# Side chains at the interface of a minibinder with Darcynin

The target was the bacterial protein Darcynin, with the sequence: MTATTELNHVYFMLLKTTASWLQIPTLQRFEFIDEIIKPILDRHPAVKMRFFDSEAFLGRFTDVMRWETADIKEYQALVEQLRETLFWGTYFEIVEIVPASENAYAIFNEVSSISELVK

The starting minibinder had the sequence: SNLTPQEKEDAELAKLMKKLIDDFQEIAKANGLDTEAQLQDVADFTTNNLFKMLRLSPESQRRITKLLKEMQ

Backbone model:
């Protein structure tokens, strides 16, 4: 694939929702997203995040977050902040992070979501 | 008030979600996504992400969606 000039770095973060997340009240879950996660996202607008529907065919993970940026350092800084919160390891288990690049795009262009890979 | 505990939670969550959706729509506008269709896509995407991350039941999602529409 002949990529245009801007490399697009993609990270598929495979998550498993924990009992700790499910045991707190829904409004407290919202407050965590709004007060803790959103400010981290706002500080790194060059990093785009998409939350994908996940079909937990094998029970390994429940959701996929796709992180996308032209600037790897922004992703790294965002993740460093995320690791300092209860998101990382307490509310969600980070099962796996699958990096992707332009060189993987032939496969990526033919598969639109991680759920197609695990079928 | 005379609302049940579930109705109180739904109303508060819908209000908070509306504010967060509005915030994301303002960010989208600042980044050049300012057509009515683009802003609706942002609202729909944000709503769906919140429903899934919050682990709301389909019934809760229906109730909250109705409240969000009433707040338009």
């Amino acid at each position: 694939m002949t990529a245009t000039t801007e490399l697009n770095h993609v990270y598929f973060m495979l998550l498993k929702t924990t009992a700790s997340w499910l045991q707190i009240p829904t409004l407290q879950r919202f407050e965590f997203i709004d007060e803790i996660i959103k400010p981290i996202l706002d500080r790194h607008p060059a990093v785009k995040m998409r939350f994908f529907d996940s079909e937990a065919f094998l029970g390994r993970f429940t959701d996929v977050m796709r992180w996308e940026t032209a600037d790897i350092k922004e992703y790294q800084a965002l993740v460093e902040q995320l690791r300092e919160t209860l998101f990382w390891g307490t509310y969600f288990e980070i099962v796996e992070i699958v990096p992707a690049s332009e060189n993987a795009y032939a496969i990526f262009n033919e598969v639109s979501s991680i759920s197609e890979l695990v079928k | 008030s005379n609302l049940t505990p579930q109705e109180k939670e739904d109303a508060e969550l819908a209000k908070l979600m509306k504010k967060l959706i509005d915030d994301f729509q303002e960010i989208a506008k600042a980044n050049g996504l300012d057509t009515e269709a683009q802003l609706q896509d942002v609202a729909d995407f944000t709503t769906n992400n919140l429903f899934k991350m919050l682990r709301l039941s389909p019934e809760s999602q229906r109730r909250i969606t109705k409240l969000l529409k009433e707040m338009q």

Every structure and binding outcome described here was predicted by computation, and none was measured.

## Contacts around target F51 and F30

The first step, K52R, changed a lysine in binder helix 2 that lay against target F51 and formed a salt bridge with target D53. Computed binding stayed about level, and the starting design remained the baseline, the best design so far. Arginine preserved both interactions, so the two positive side chains appeared interchangeable here.

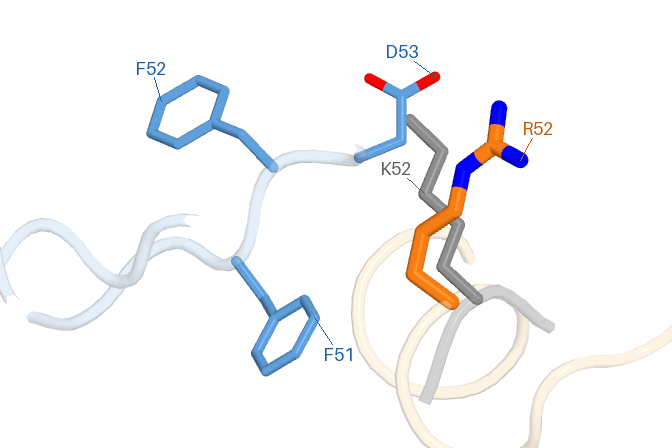
K52R beside target F51, F52 and D53, with the old side chain in gray, the new one in orange and target residues in blue. Only one of the repeated predictions is pictured each time, with dashes for its possible hydrogen bonds; a bond that most other predictions lack is treated as absent in the text.

L54Q replaced a helix 2 leucine that rested on target R29, F30 and I33, its backbone hydrogen-bonded to R29. Computed binding went down sharply, and the variant could not be placed on the target with confidence. A polar amide was probably a poor partner for the hydrophobic surface of F30 and I33.

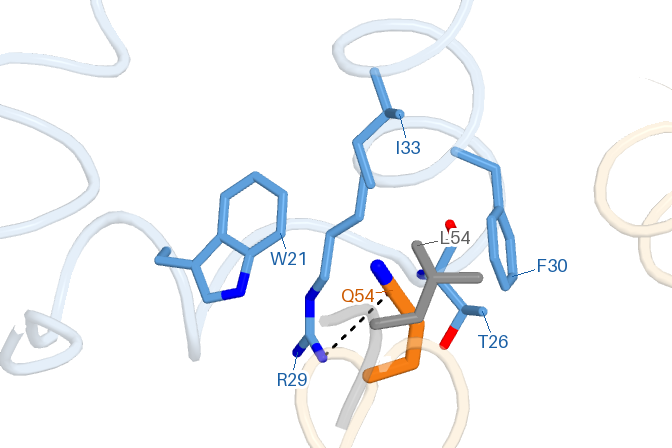
L54Q with target R29, F30 and I33.

In binder helix 1, L16V shortened a leucine that touched target F30. This change sent computed binding far down, leaving no reliable model of the complex. Valine branches close to the backbone, and it may have fallen short of the aromatic ring or suited the helix less well.

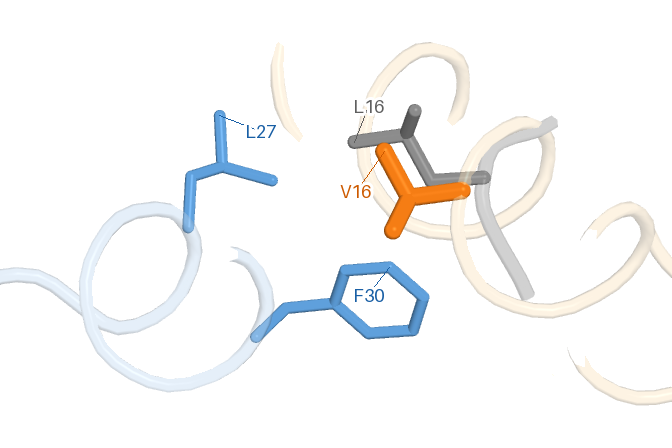
L16V, laid onto the earlier design's pose, near target L27 and F30.

The next step combined L16H with L20M, a turn further along helix 1. Both leucines had contacted target F30, and L20 also reached target K38. Computed binding went up by a large margin, and the pair entered the baseline. H16 stayed on F30, while M20 kept the leucine's partners and added target D34. Elsewhere, binder N49 met target M49 and binder R55 gained a salt bridge to target E55, although binder K52 lost its bridge to target D53. Flexible methionine may have followed the target helix more closely, but this step alone could not apportion the credit.

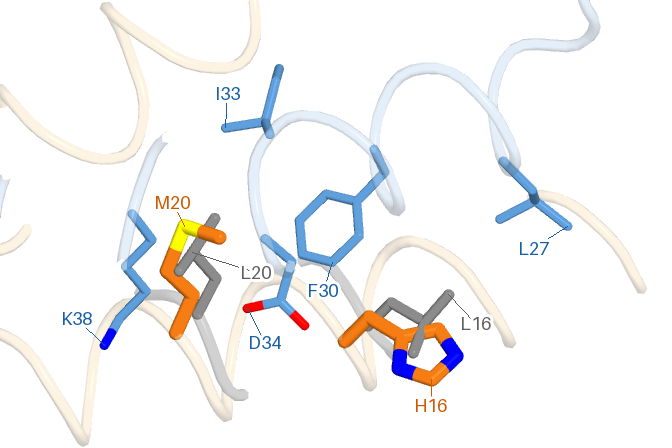
L16H and L20M with target F30, D34 and K38.

## The target strand and its neighbouring helix

L13N and N49W were made together. Binder L13, in helix 1, had covered target L27 and F30, while N49, in helix 2, touched target M49 and hydrogen-bonded to the strand backbone at target M49 and F51. Computed binding went down steeply. N13 only grazed target T26 and L27, and W49 spread over target I33, I37, L41, M49 and F51 without the backbone bonds. The added bulk apparently could not make up for lost packing at one site, lost hydrogen bonds at the other, or both.

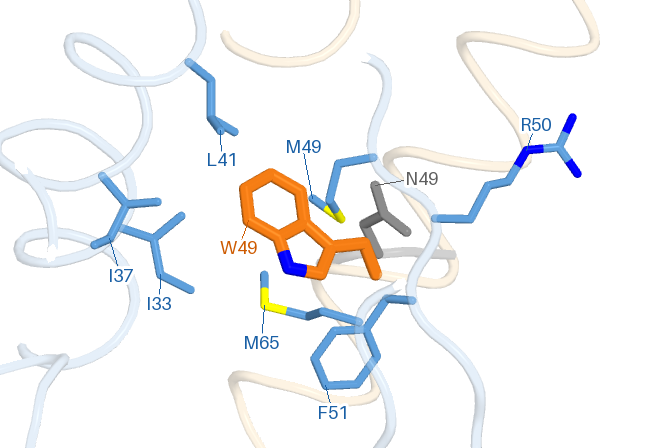
N49W among target I33, I37, L41, M49 and F51.

N48D and N49H altered adjacent asparagines in helix 2, the first in faint contact with target F51 and the second bonded to the target strand. The pair drove computed binding far down. D48 found no stable partner, while H49 lay against target R50 and F51, keeping the backbone bond to F51 but not that to target M49. Histidine perhaps could not reproduce the amide's donor and acceptor geometry, though the new charge at position 48 may also have mattered.

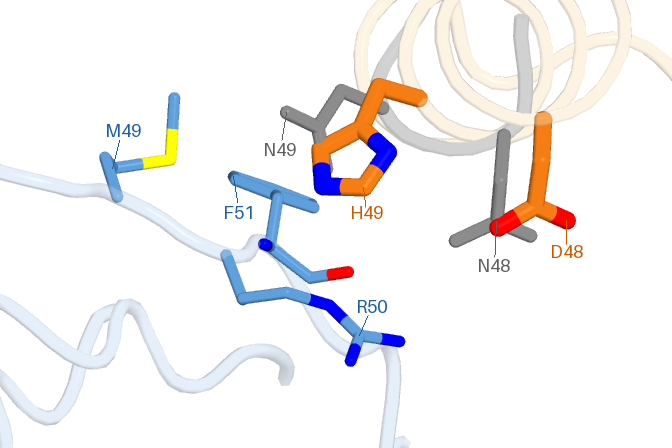
N48D and N49H beside target M49, R50 and F51.

H16E changed the histidine on target F30, and the accompanying M53I changed a helix 2 methionine that contacted target I33 and F51, with a backbone hydrogen bond to target W21. Computed binding went down. Both new residues retained those contacts and I53 added target F92, but binder L50 and L54 lost touch with target I33, as did binder N49 with target M49. Branched isoleucine may have shifted helix 2, or glutamate may have been an unfavourable neighbour for the aromatic ring.

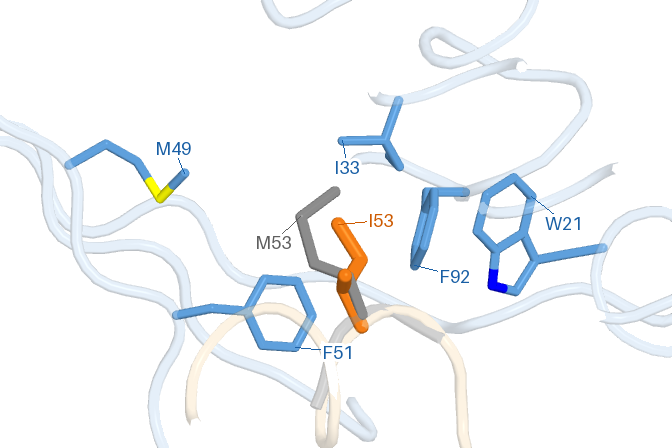
M53I with target W21, I33, F51 and F92.

The same methionine, seated against target I33 and F51, was then changed alone in M53W. Computed binding went down markedly. Tryptophan kept the backbone bond and extended its packing to target W21, I37, M49, M65, F87 and F92. However, binder N49 lost its packing against target M49, and binder R55 lost its packing against target T17 and its bridge to target E55. The large ring system probably made room for itself at its neighbours' expense.

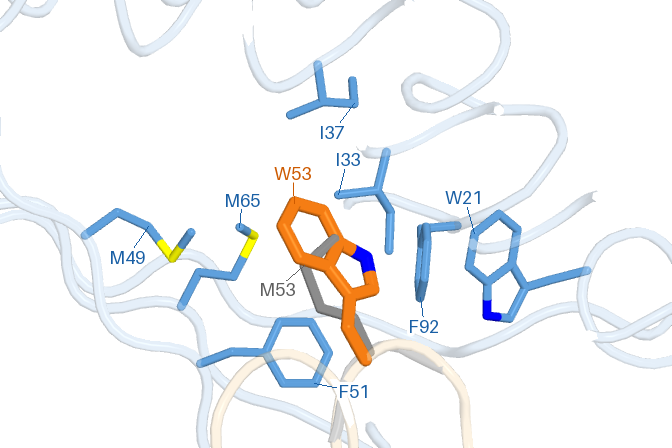
M53W among target W21, I33, I37, M49, F51, M65 and F92.

M17I and M20Q replaced two helix 1 methionines that lay on target F30, with M20 also spanning target D34 and K38. Together they brought computed binding down. I17 scarcely reached F30, whereas Q20 still met F30 and K38 and formed a hydrogen bond to D34. Thinner hydrophobic cover over F30 was a plausible cause, to which either change could have contributed.

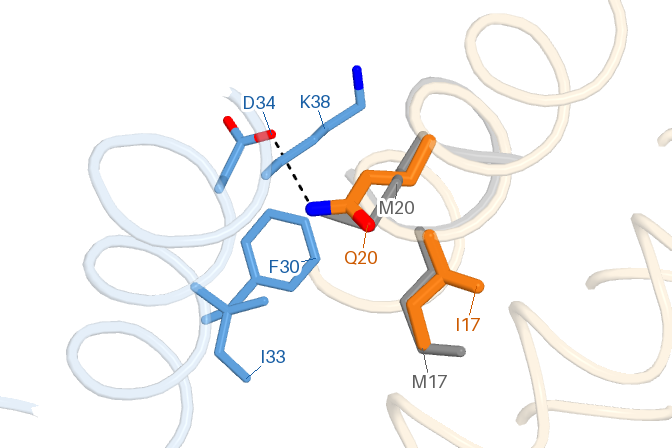
M17I and M20Q with target F30, I33, D34 and K38.

N48Y put an aromatic ring where the binder's asparagine had only brushed target F51. Computed binding went down. The tyrosine leaned on target R50, and contacts shifted elsewhere: binder M20 gained target I33, binder R55 bridged to target D53, and binder E9 left target L27. These exchanges offered no clear explanation for the loss.

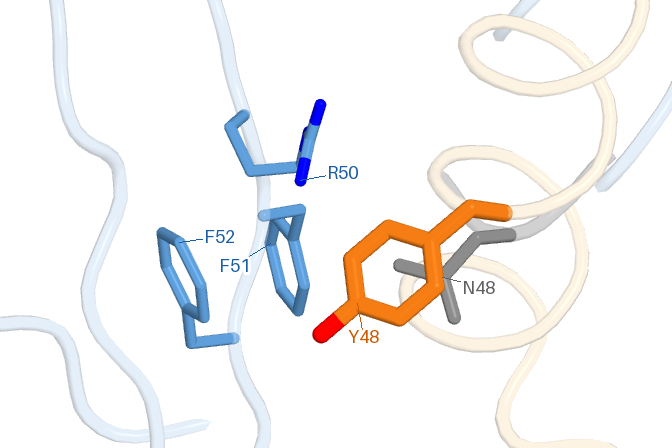
N48Y beside target R50, F51 and F52.

N49Y was paired with R55Y. Binder N49 had bonded to the target strand, and R55, in the loop after helix 2, had packed against target T17 and L22, hydrogen-bonded to target T17 and T62, and formed salt bridges with target E55 and D63. Computed binding went down heavily, and no trustworthy arrangement of the complex emerged. Uncharged tyrosine could not replace those salt bridges and probably fitted the strand poorly, but the two effects were not separated.

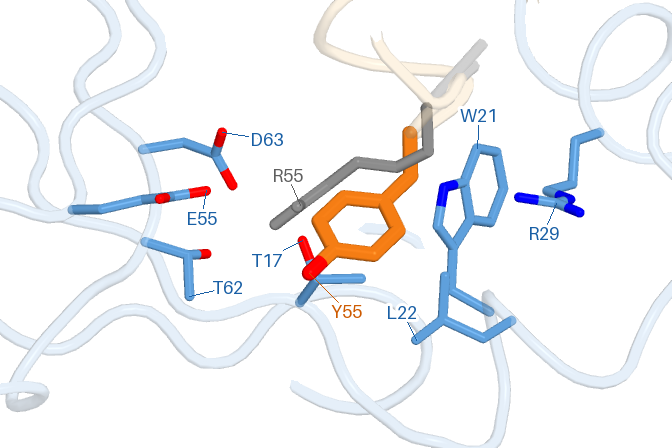
R55Y among target T17, L22, E55, T62 and D63.

L13A trimmed the helix 1 leucine on target L27 and F30 to a methyl side chain. Computed binding went far down, and the binder's position became uncertain. Alanine presumably left this hydrophobic patch uncovered, a reading consistent with the earlier variant containing N13.

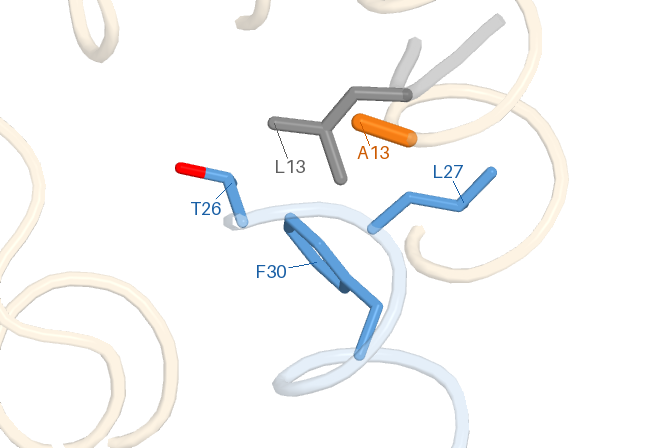
L13A near target T26, L27 and F30.

M20L restored the starting leucine at the site facing target F30, D34 and K38, while N49F replaced the asparagine bonded to the target strand. With both changes, computed binding went down a long way. L20 lacked the D34 contact, and F49 sat against target I33, M49 and F51 without hydrogen bonds. Either loss could have been responsible. Every ring tried at position 49 had accompanied a large decline, though always alongside a second change.

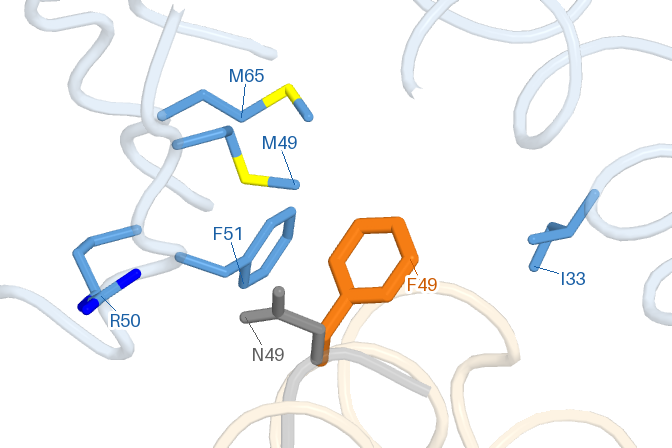
N49F with target I33, M49 and F51.

## Target P45, R50 and the edges of the interface

The baseline still differed from the start only by L16H and L20M when N31M changed a helix 1 asparagine with no consistent target contact. Computed binding went up, and the change was carried forward. M31 reached P45 in a target loop, and further contacts formed between binder M20 and target I33, binder D23 and target K38, and binder N49 and target R50. The longer, nonpolar side chain likely extended the interface by settling on the proline ring.

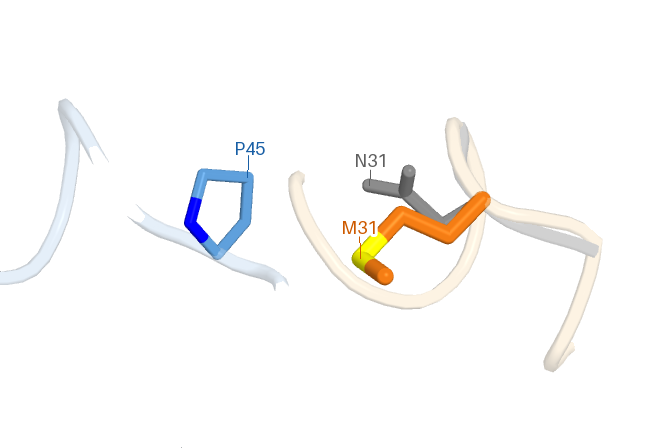
N31M beside target P45.

M31I exchanged that methionine on target P45, and K52Y simultaneously replaced the lysine on target F51. Computed binding hardly moved, so the baseline was retained. I31 made only glancing contact with P45, while Y52 lay across target F51 and D53. Both changes may have been neutral, or a loss at one site may have offset a gain at the other.

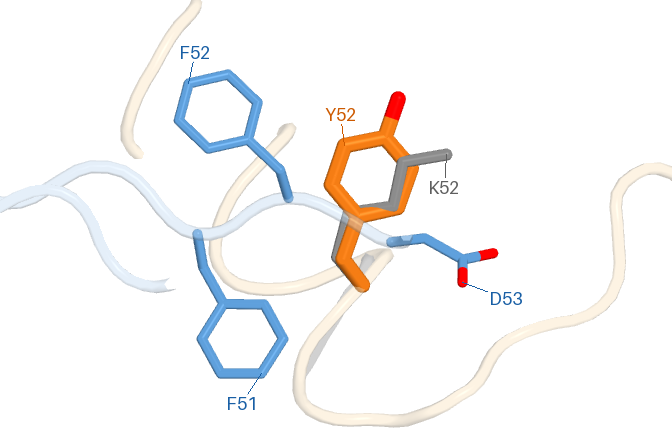
K52Y with target F51, F52 and D53.

F45N placed a small amide in helix 2 where phenylalanine had rested against target R50. The change took computed binding up and joined the baseline. N45 hydrogen-bonded to R50 and to the backbone of target M49, while binder M31 gained target A46 and binder N48 gained target R50. The exposed polar groups of this strand seemed better served by hydrogen bonds than by an aromatic ring.

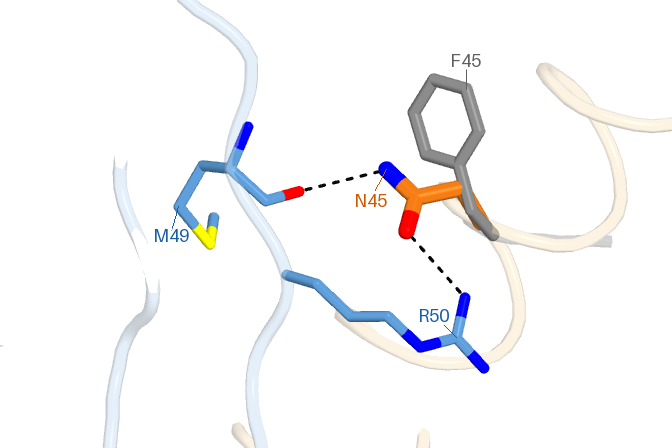
F45N beside target M49 and R50.

At the adjacent binder position, D44E lengthened an aspartate that had no lasting contact with the target. Computed binding was essentially unchanged, and the change was not kept. E44 did form a salt bridge with target R50, but the cost of desolvating and ordering the charged side chains may have cancelled its benefit.

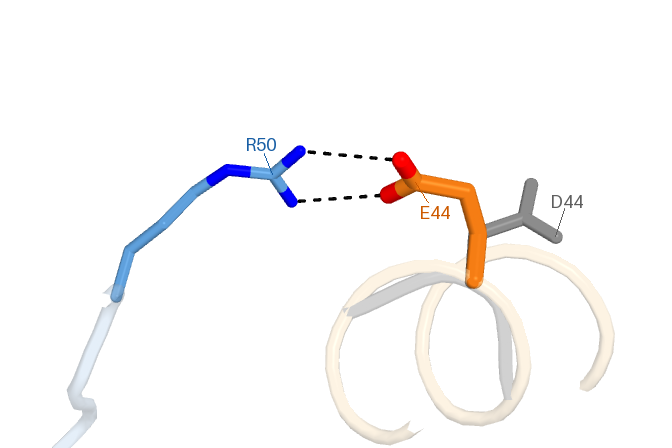
D44E with target R50.

## The face of binder helix 1

H16L returned the histidine on target F30 to its starting identity. Computed binding held about steady, and H16 stayed in the baseline. Leucine touched the same ring and appeared to serve equally well. This pointed to L20M as the main source of the earlier paired gain, although the design had since changed at other positions.

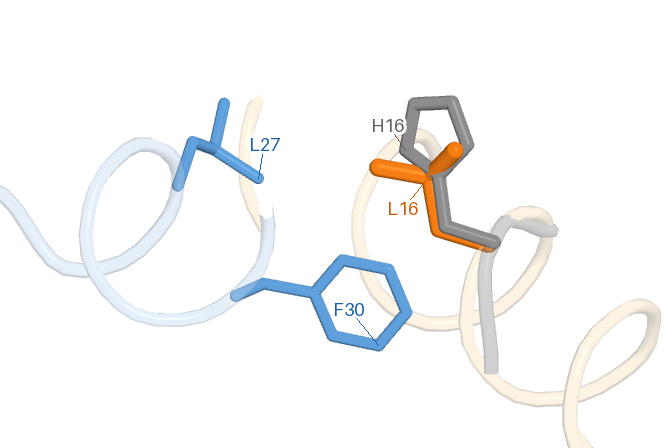
H16L near target L27 and F30.

F24N removed a helix 1 ring that lay over target K38 and L41. Computed binding remained much the same, and the baseline kept F24. N24 hydrogen-bonded to K38, while binder D23 came close to the like-charged target D42 and binder M20 lost target I33. The new polar interaction may have roughly balanced these costs.

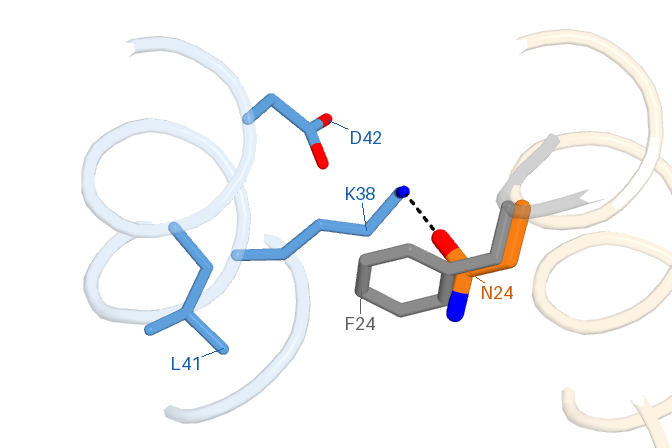
F24N with target K38, L41 and D42.

## The interface as a whole

The best design carried L16H, L20M, N31M and F45N, and its computed binding was far above that of the start. Its sequence was: SNLTPQEKEDAELAKHMKKMIDDFQEIAKAMGLDTEAQLQDVADNTTNNLFKMLRLSPESQRRITKLLKEMQ

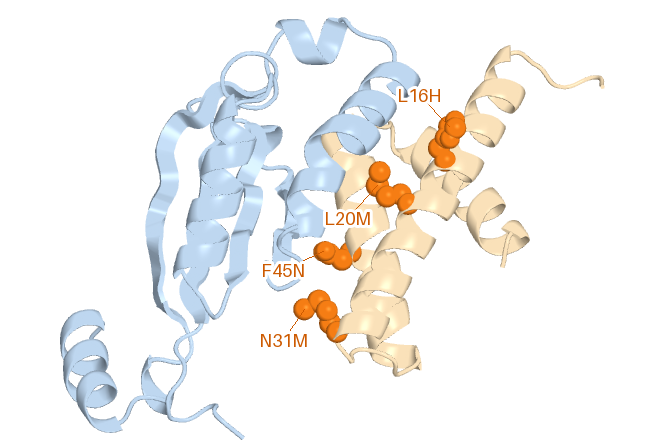
The whole final complex, with the target in pale blue, the binder in pale orange and side chains that differ from the start as orange spheres.

The predictions favoured a binder that covered target L27, F30 and I33 with medium-sized hydrophobic side chains, here L13, M17, M20, L50, M53 and L54. Single changes showed the heavy cost of shrinking binder L13 to alanine or making L54 polar. Position 16 accepted leucine or histidine but not valine. Methionine appeared preferable at position 20, along the target helix, and at 53, where tryptophan touched more of the target yet fared far worse.

Along the target strand from M49 to F51, the predictions favoured small amides able to hydrogen-bond to the backbone, supplied by binder N45, N48 and N49. Aromatic rings were disfavoured at all three, although the evidence at 49 came only from paired changes. Binder R55 complemented the acidic target residues E55 and D63 and seemed worth preserving, though it was never changed alone.

At the margins, computed binding benefited from a methionine at binder position 31 reaching target P45, while positions 24, 44 and 52 tolerated the alternatives tried. Overall, the predictions favoured keeping the patch around target F30 covered and the strand hydrogen-bonded, and avoiding bulk that added contacts at the expense of either.